The target is an ATP-dependent DNA ligase-like protein from Bacillaceae. Its site runs across strands, loops and helices, mixing exposed nonpolar side chains with acidic and basic patches.

Target sequence: MVTHCQYFEAIKQHELEGIVQKKADSKYQINKRSHDWLKVINYQYEDVYISGLRKDEFGLLLNFDNGRYAGLLEFMSQVNRKEFYKQYRDYIVEENDKFIYLDPKLKAKVKYRNLTKKGLLRIPSFVKWAN

Starting minibinder, 92 residues: PEIKKINGKPTIVVKSVKEMIDLIKKFAKDQGLEDNLEVKFDTSDETDEKGRKYRVFTADVQVDQPDEVYEDPEKITEAKKKLQKMMIEFVQ

Co-folded model of the target and the binder:
């Protein structure tokens, strides 16, 4: 589920953004039972290829390097989403009512906490483009 | 908090980052999801139709699911829609 929060008041940006950004960049696990989501749990990293996009809501189909389905990416910054949307059309292979499938040429690094028993990424998050 | 349609999607709009965080915490407690909720924050700088500049803080919220959900992107989508409905009902 995507929840967007907008506000029109001036806020002391550096104080709030600094807290959120620092917590999001942390590689150390901070007790998974904590309800302070300004803390970042230690993550694993993987390079993946983008093999498609969901049409109804933001979501990117991912493949591992060997071409196997890796999962669905739903966490990605608006800046990186905009960059993806500028270029994905050059990679379109086919389309149905729910997904647009892409030639898997766009490579990204993602992070995740753990894998499913079948080795799929659970709740992957976009980290950066991987040239 | 109020619900607005942004880019064709029902969106929960709050007045501040503090209100956003408090709403998500309250929702998580009400639903018993404190251990299963994943939240990713983002910011973007936007301009409205009248040229006024503002900053948008967004929270992407997901609930940890059984393994079989992650094996099927349509089941992931169904789970996302269910969570969205729950959060909107909580705000109303």
């Amino acid at each position: 589920m995507v929840t967007h929060c907008q506000y029109f008041e001036a806020i002391k940006q550096h104080e709030l953004e600094g807290i959120v950004q620092k917590k999001a960049d942390s590689k150390y696990q901070i007790n998974k039972r904590s309800h302070d989501w300004l803390k970042v749990i230690n993550y694993q990293y993987e390079d993946v290829y983008i093999s498609g996009l969901r049409k109804d809501e933001f979501g990117l189909l991912l493949n591992f390097d060997n071409g196997r389905y890796a999962g669905l990416l739903e966490f990605m910054s608006q800046v990186n989403r905009k960059e993806f949307y500028k270029q994905y059309r050059d990679y379109i292979v086919e389309e149905n009512d729910k997904f647009i499938y892409l030639d898997p040429k766009l490579k990204a690094k993602v992070k995740y906490r753990n894998l499913t028993k079948k080795g799929l990424l659970r709740i992957p998050s976009f980290v950066k483009w991987a040239n | 908090p109020e619900i607005k349609k942004i880019n064709g999607k029902p969106t929960i709009v709050v007045k501040s980052v503090k209100e956003m965080i408090d709403l998500i915490k309250k929702f998580a407690k009400d639903q018993g999801l404190e251990d299963n909720l994943e939240v990713k924050f983002d910011t973007s700088d936007e301009t409205d139709e009248k040229g006024r500049k503002y900053r948008v803080f967004t929270a992407d919220v997901q609930v940890d699911q059984p393994d079989e959900v992650y094996e099927d992107p349509e089941k992931i989508t169904e789970a996302k829609k269910k969570l969205q409905k729950m959060m909107i009902e909580f705000v109303q």

All structures and binding outcomes here come from computation, and none has been measured. At the start, the binder's helix 1 and strand 3 meet target W37, and strands 3 and 4 cover target F75. Helix 2 lies along the target's T116–I123 loop, while helix 3 reaches target R54, E57 and L72. Each candidate is made from the parent, the best design so far, and compared with it.

## Candidate 1

V17P/Q31N/I76V/K80R ranks better and becomes the parent. In helix 3, R80 keeps the lysine's salt bridge to target E74 and adds one to target E57, plausibly because its broad charged group can span both acids. V76 still touches target L72. In helix 1, P17 trades target Y7 for L16 and I19, and position 31 remains without a stable contact. No single change can take the credit.

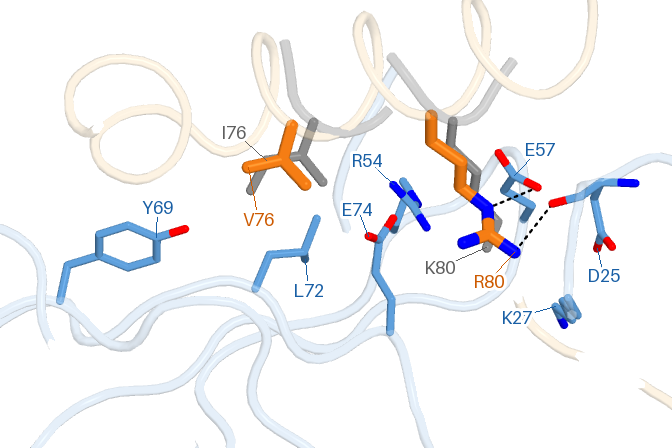
K80R and I76V near target E57, L72 and E74, with old side chains gray, new ones orange and target residues blue. Each close-up shows one of several predicted models, with close polar atoms joined by dashes; the text goes by what most predictions agree on, which may be fewer bonds.

## Candidate 2

T58Q ranks about level with the parent and is not kept. The strand 4 threonine has no lasting contact in this parent, whereas the longer glutamine hydrogen-bonds to target H4 and rests against H4 and Q6. These extra contacts bring no clear predicted benefit.

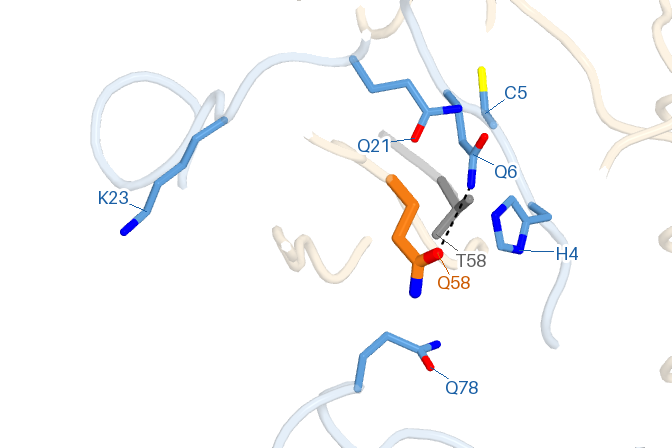
T58Q beside target H4, C5 and Q6.

## Candidate 3

T11D/M20K/I24W/T43W is inferior by the score. I24 in helix 1 sits against target W37, a contact the much bulkier tryptophan fails to keep. The other three positions have no regular target partner before or after. The binder shifts, separating its K40 from target F75 and its D42 from target S77. Lost nonpolar packing may contribute, as may the new charges acting on the binder's own fold.

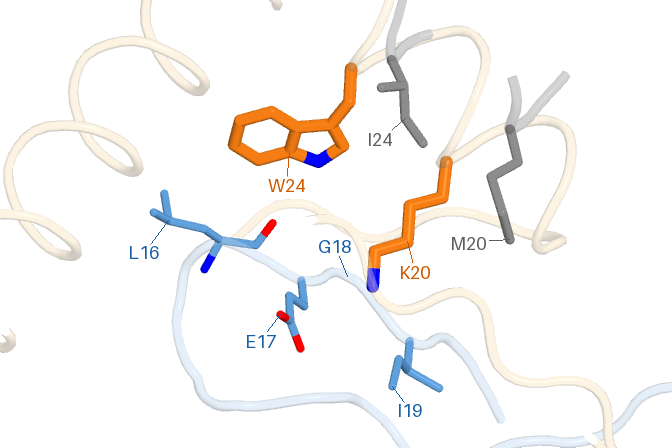
M20K and I24W near target L16, E17 and I19, with the old binder laid onto the new pose.

## Candidate 4

E38Q leaves predicted binding essentially unchanged, so the parent stays. E38 in strand 3 forms a salt bridge with target R113, hydrogen-bonds to Y43 and touches F75 and I123. In a shifted pose, the neutral glutamine only leans on target R113. The contacts do not explain why this loss is tolerated.

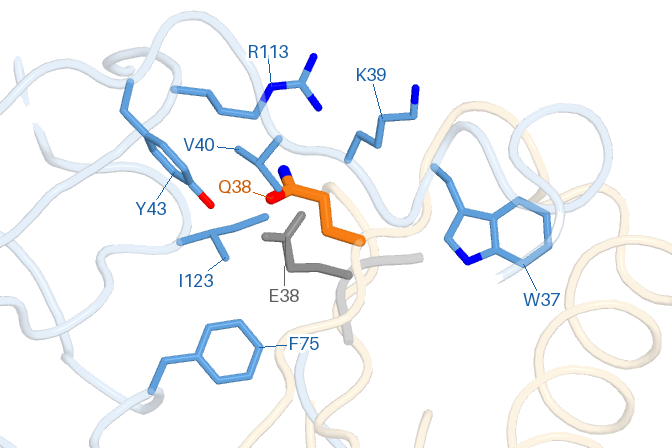
E38Q among target Y43, F75, R113 and I123.

## Candidate 5

M20V/D67S is predicted to diminish binding. D67 in helix 2 pairs with target R122 and hydrogen-bonds to the backbone of target K117. Serine loses that backbone bond and offers R122 only a neutral hydrogen bond. As the pose shifts, V20 in helix 1 picks up target C5. Removing an acid beside a basic loop is a likely cost, though it is not tested alone.

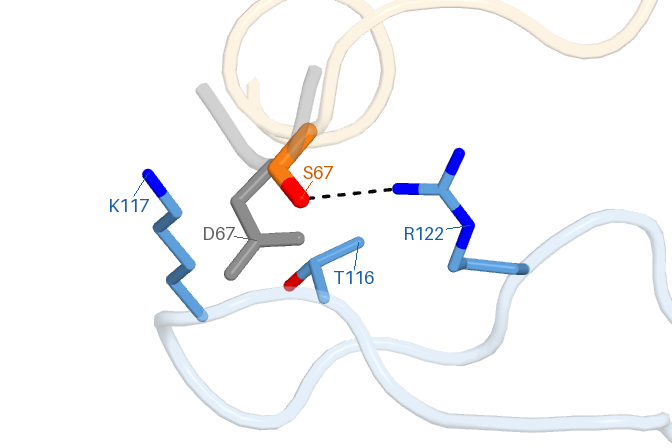
D67S beside target T116, K117 and R122.

## Candidate 6

S16F/D35Y ranks far worse. Neither original loop residue holds a target contact, and the new rings only graze the target, F16 at W37 and Y35 at K32. The binder moves, its K25 leaving target W37 and its D42 losing a hydrogen bond to the target Q78 backbone. The added bulk seems to disturb existing contacts while supplying little in return.

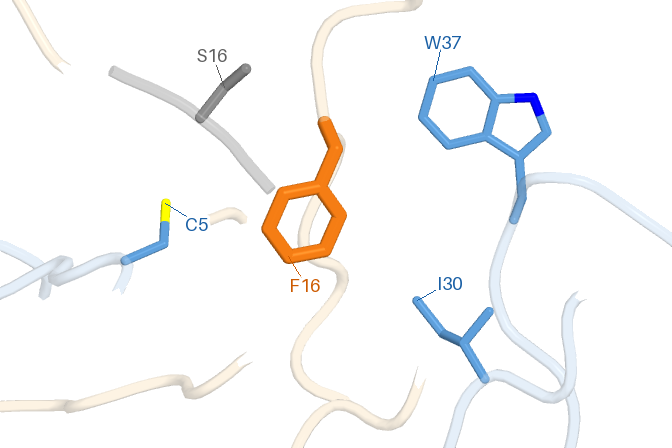
S16F near target C5, I30 and W37, with the old binder laid onto the new pose.

## Candidate 7

By the score, Q65T/L83M is far inferior. The backbone of loop residue Q65 hydrogen-bonds to target R122, which T65 hardly reaches. Position 83 in helix 3 has no stable contact with either side chain. In the shifted pose, binder E38 loses target Y43, and binder D42 loses target S77 and Q78. A branched threonine may reshape the loop, but an indirect effect of M83 is also possible.

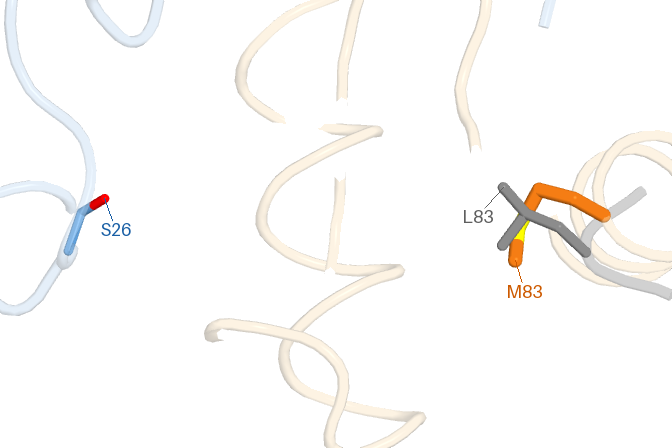
L83M with target S26.

## Candidate 8

L37Q/T43V/F57N/V61D is predicted to diminish binding sharply. Polar replacements in strands 3 and 4 remove the packing of L37 against target W37 and of F57 against target V20. V61 only brushes target F75, while D61 brings a negative charge close to target E74. Position 43 still has no steady partner. The binder adopts a different pose, consistent with lost hydrophobic contact and added repulsion.

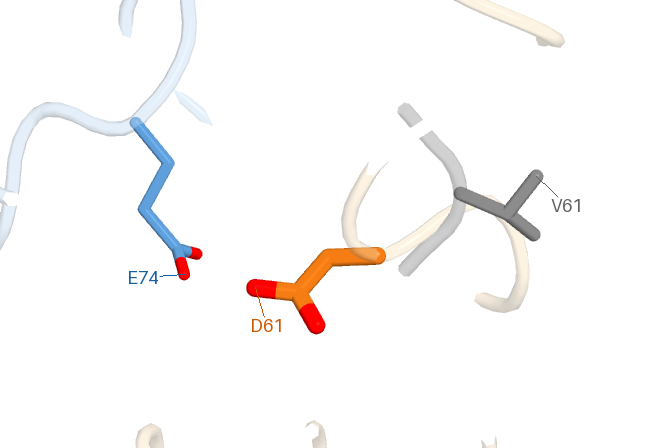
V61D near target E74, with the old binder laid onto the new pose.

## Candidate 9

D42N/Y70S/E71S/Q84P ranks far worse. In the parent, D42 engages target S77 and Q78, Y70 lies against target T116, R122 and I123, E71 pairs with target K118, and Q84 hydrogen-bonds to target E57. The candidate cannot be placed reliably, so its contacts are unknown. Two small serines probably strip helix 2 of much of its binding surface, and proline may distort helix 3.

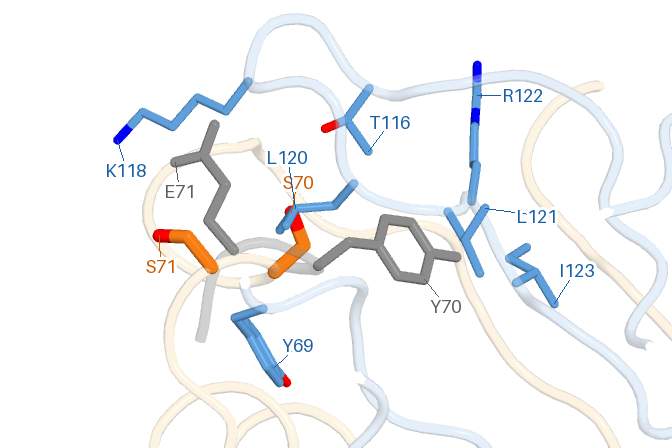
Y70S and E71S with target T116, K118, L120, R122 and I123.

## Candidate 10

R80V ranks worse. The arginine's salt bridges to target E57 and E74 give way to a valine contact with target M1, and the pose shifts. The change also removes a like-charge approach to target R54, yet that relief appears too small to compensate. This single change suggests that position 80 benefits from a long, positive side chain.

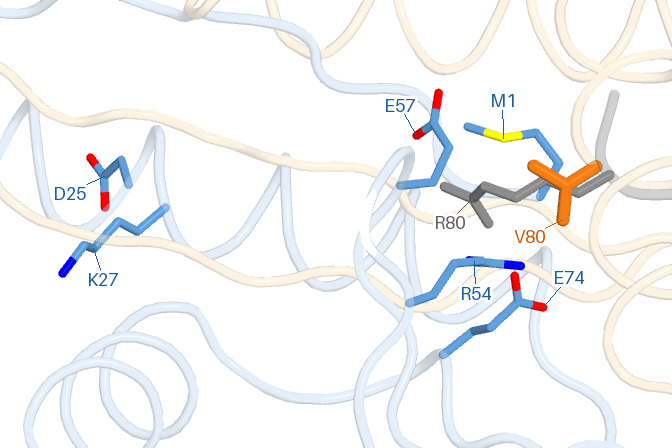
R80V among target M1, R54, E57 and E74.

## Candidate 11

K40E/V63A is predicted to boost binding and becomes the parent. In strand 3, E40 keeps the lysine's contact with target F75 and its hydrogen bond to target S125, but no longer puts a positive charge beside target K111. In strand 4, A63 just grazes target I123, where valine had no stable contact. The pose shifts and binder E38 loses its bond to target Y43. Relief of repulsion is a plausible reason for the gain, although neither change is isolated.

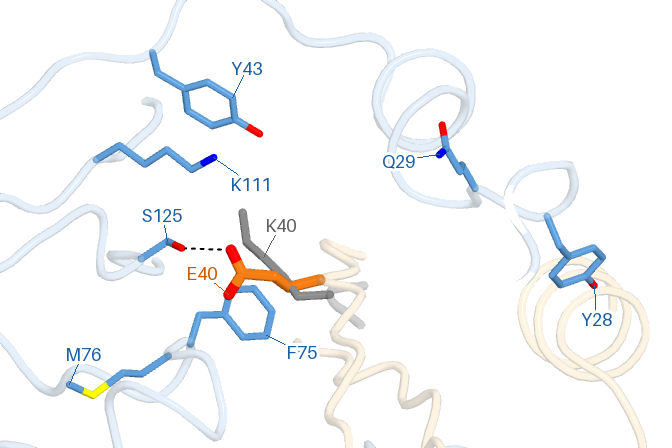
K40E near target F75, K111 and S125.

## Candidate 12

V39W/E40G/R80Q/L83V falls far below the parent in rank. G40 gives up target F75 and S125, and glycine may also loosen strand 3. Neutral Q80 loses the salt bridges to target E57 and E74, settling with V83 against target M1. W39 keeps target W37 and adds K32. In the shifted pose, the new packing apparently cannot replace what is lost.

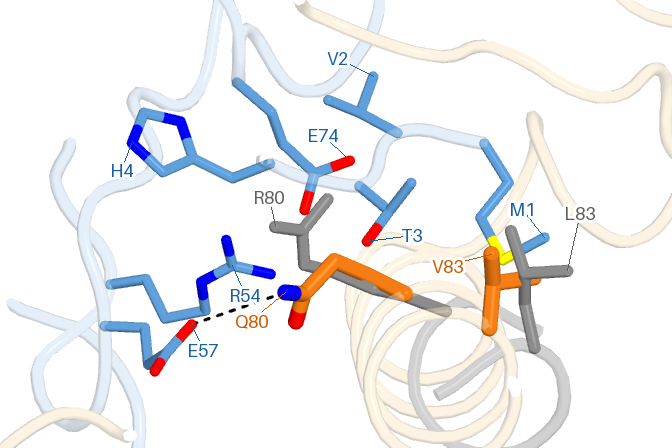
R80Q and L83V near target M1, R54, E57 and E74.

## Candidate 13

Q62M is inferior by the score. Both side chains at this strand 4 position touch target F75 and I123, but methionine leaves target E74 for M1 and V2. New backbone hydrogen bonds form with target M1, V2 and I30. A polar amide may suit the neighborhood of target E74 better, and contacts at a potentially mobile chain end may be worth little.

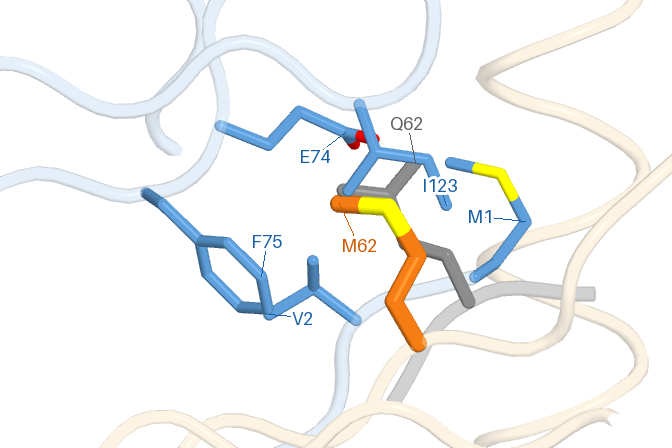
Q62M among target M1, V2, E74, F75 and I123.

## Candidate 14

V56A is superior by the score and is carried forward. The strand 4 valine has no persistent target contact, and alanine only skims target C5. On strand 3, binder S44 gains a contact with target Q78. A smaller side chain may let the strands settle closer to the target, but the direct contacts explain little.

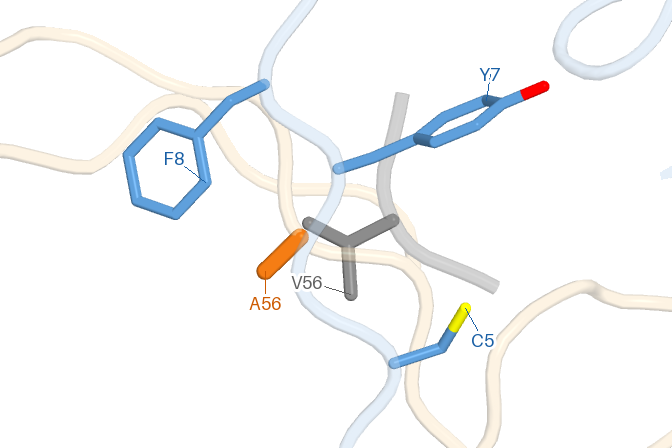
V56A beside target C5, Y7 and F8.

## Candidate 15

F41Y/R80K ranks about the same and is not kept. F41 in strand 3 lies against target Y28 and W37, whereas Y41 holds neither in the shifted pose. K80 still touches target E57 but lacks the arginine's salt bridge to it. Retaining the positive charge may soften that change, though the contacts leave the level outcome largely unexplained.

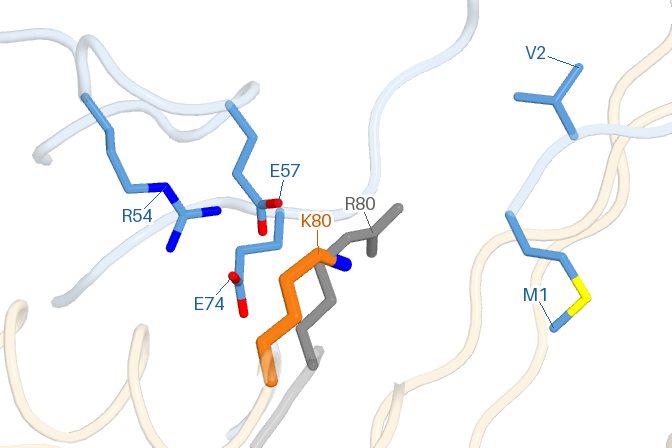
R80K near target R54, E57 and E74.

## Candidate 16

With E46Y/F57Y, predicted binding diminishes. Position 46 in strand 3 exchanges a salt bridge with target K82 for packing against target F8. In strand 4, the ring at 57 moves from target V20 to Q21, perhaps because its new hydroxyl prefers polar surroundings. The pose shifts and binder M20 loses target T3. Either change could be responsible.

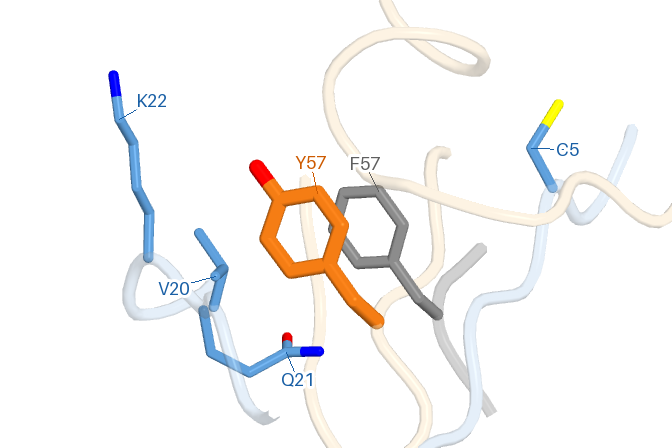
F57Y beside target V20, Q21 and K22.

## The resulting design

Candidate 14 is the best overall. It carries V17P/Q31N/K40E/V56A/V63A/I76V/K80R, ranks far better than the start and has a confidently predicted interface.

Final sequence: PEIKKINGKPTIVVKSPKEMIDLIKKFAKDNGLEDNLEVEFDTSDETDEKGRKYRAFTADVQADQPDEVYEDPEKVTEARKKLQKMMIEFVQ

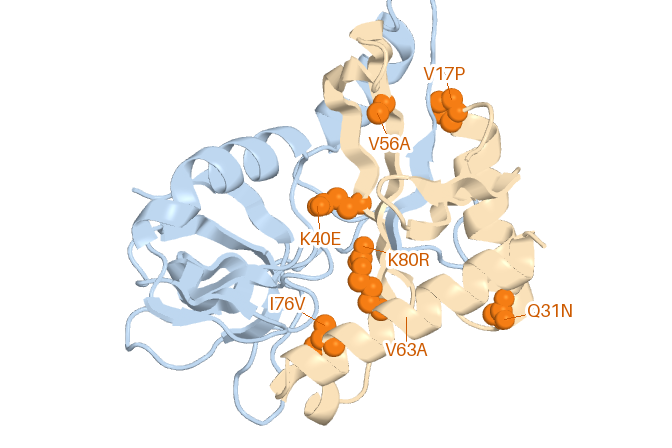
The final complex, with the target pale blue, the binder pale orange and side chains that differ from the start as orange spheres.

## What this target wants

The predictions favor charges matched to each local patch. Binder position 80 prefers a long, positive side chain near target E57, and position 62 prefers glutamine over methionine beside target E74. Grouped changes also support glutamate at 40 near target K111, along with acids at 46, 67 and 71 facing target K82, R122 and K118. The charge at binder position 38 appears dispensable.

The favored designs keep nonpolar packing from binder I24 onto target W37, F57 onto target V20, and Y70 onto the target's T116–I123 loop. They also retain the hydrogen bonds from binder D42 to the target Q78 backbone and from the binder Q65 backbone to target R122. These preferences are inferred from combined changes, while the advantage of a small alanine over valine at 56 is isolated.

The predictions disfavor candidates that put bulky rings at binder loop positions 16 and 35, an acid at 61, glycine at 40 or serines along the contact face of helix 2. Added contacts alone are a poor guide, especially those with the first few residues of the target chain.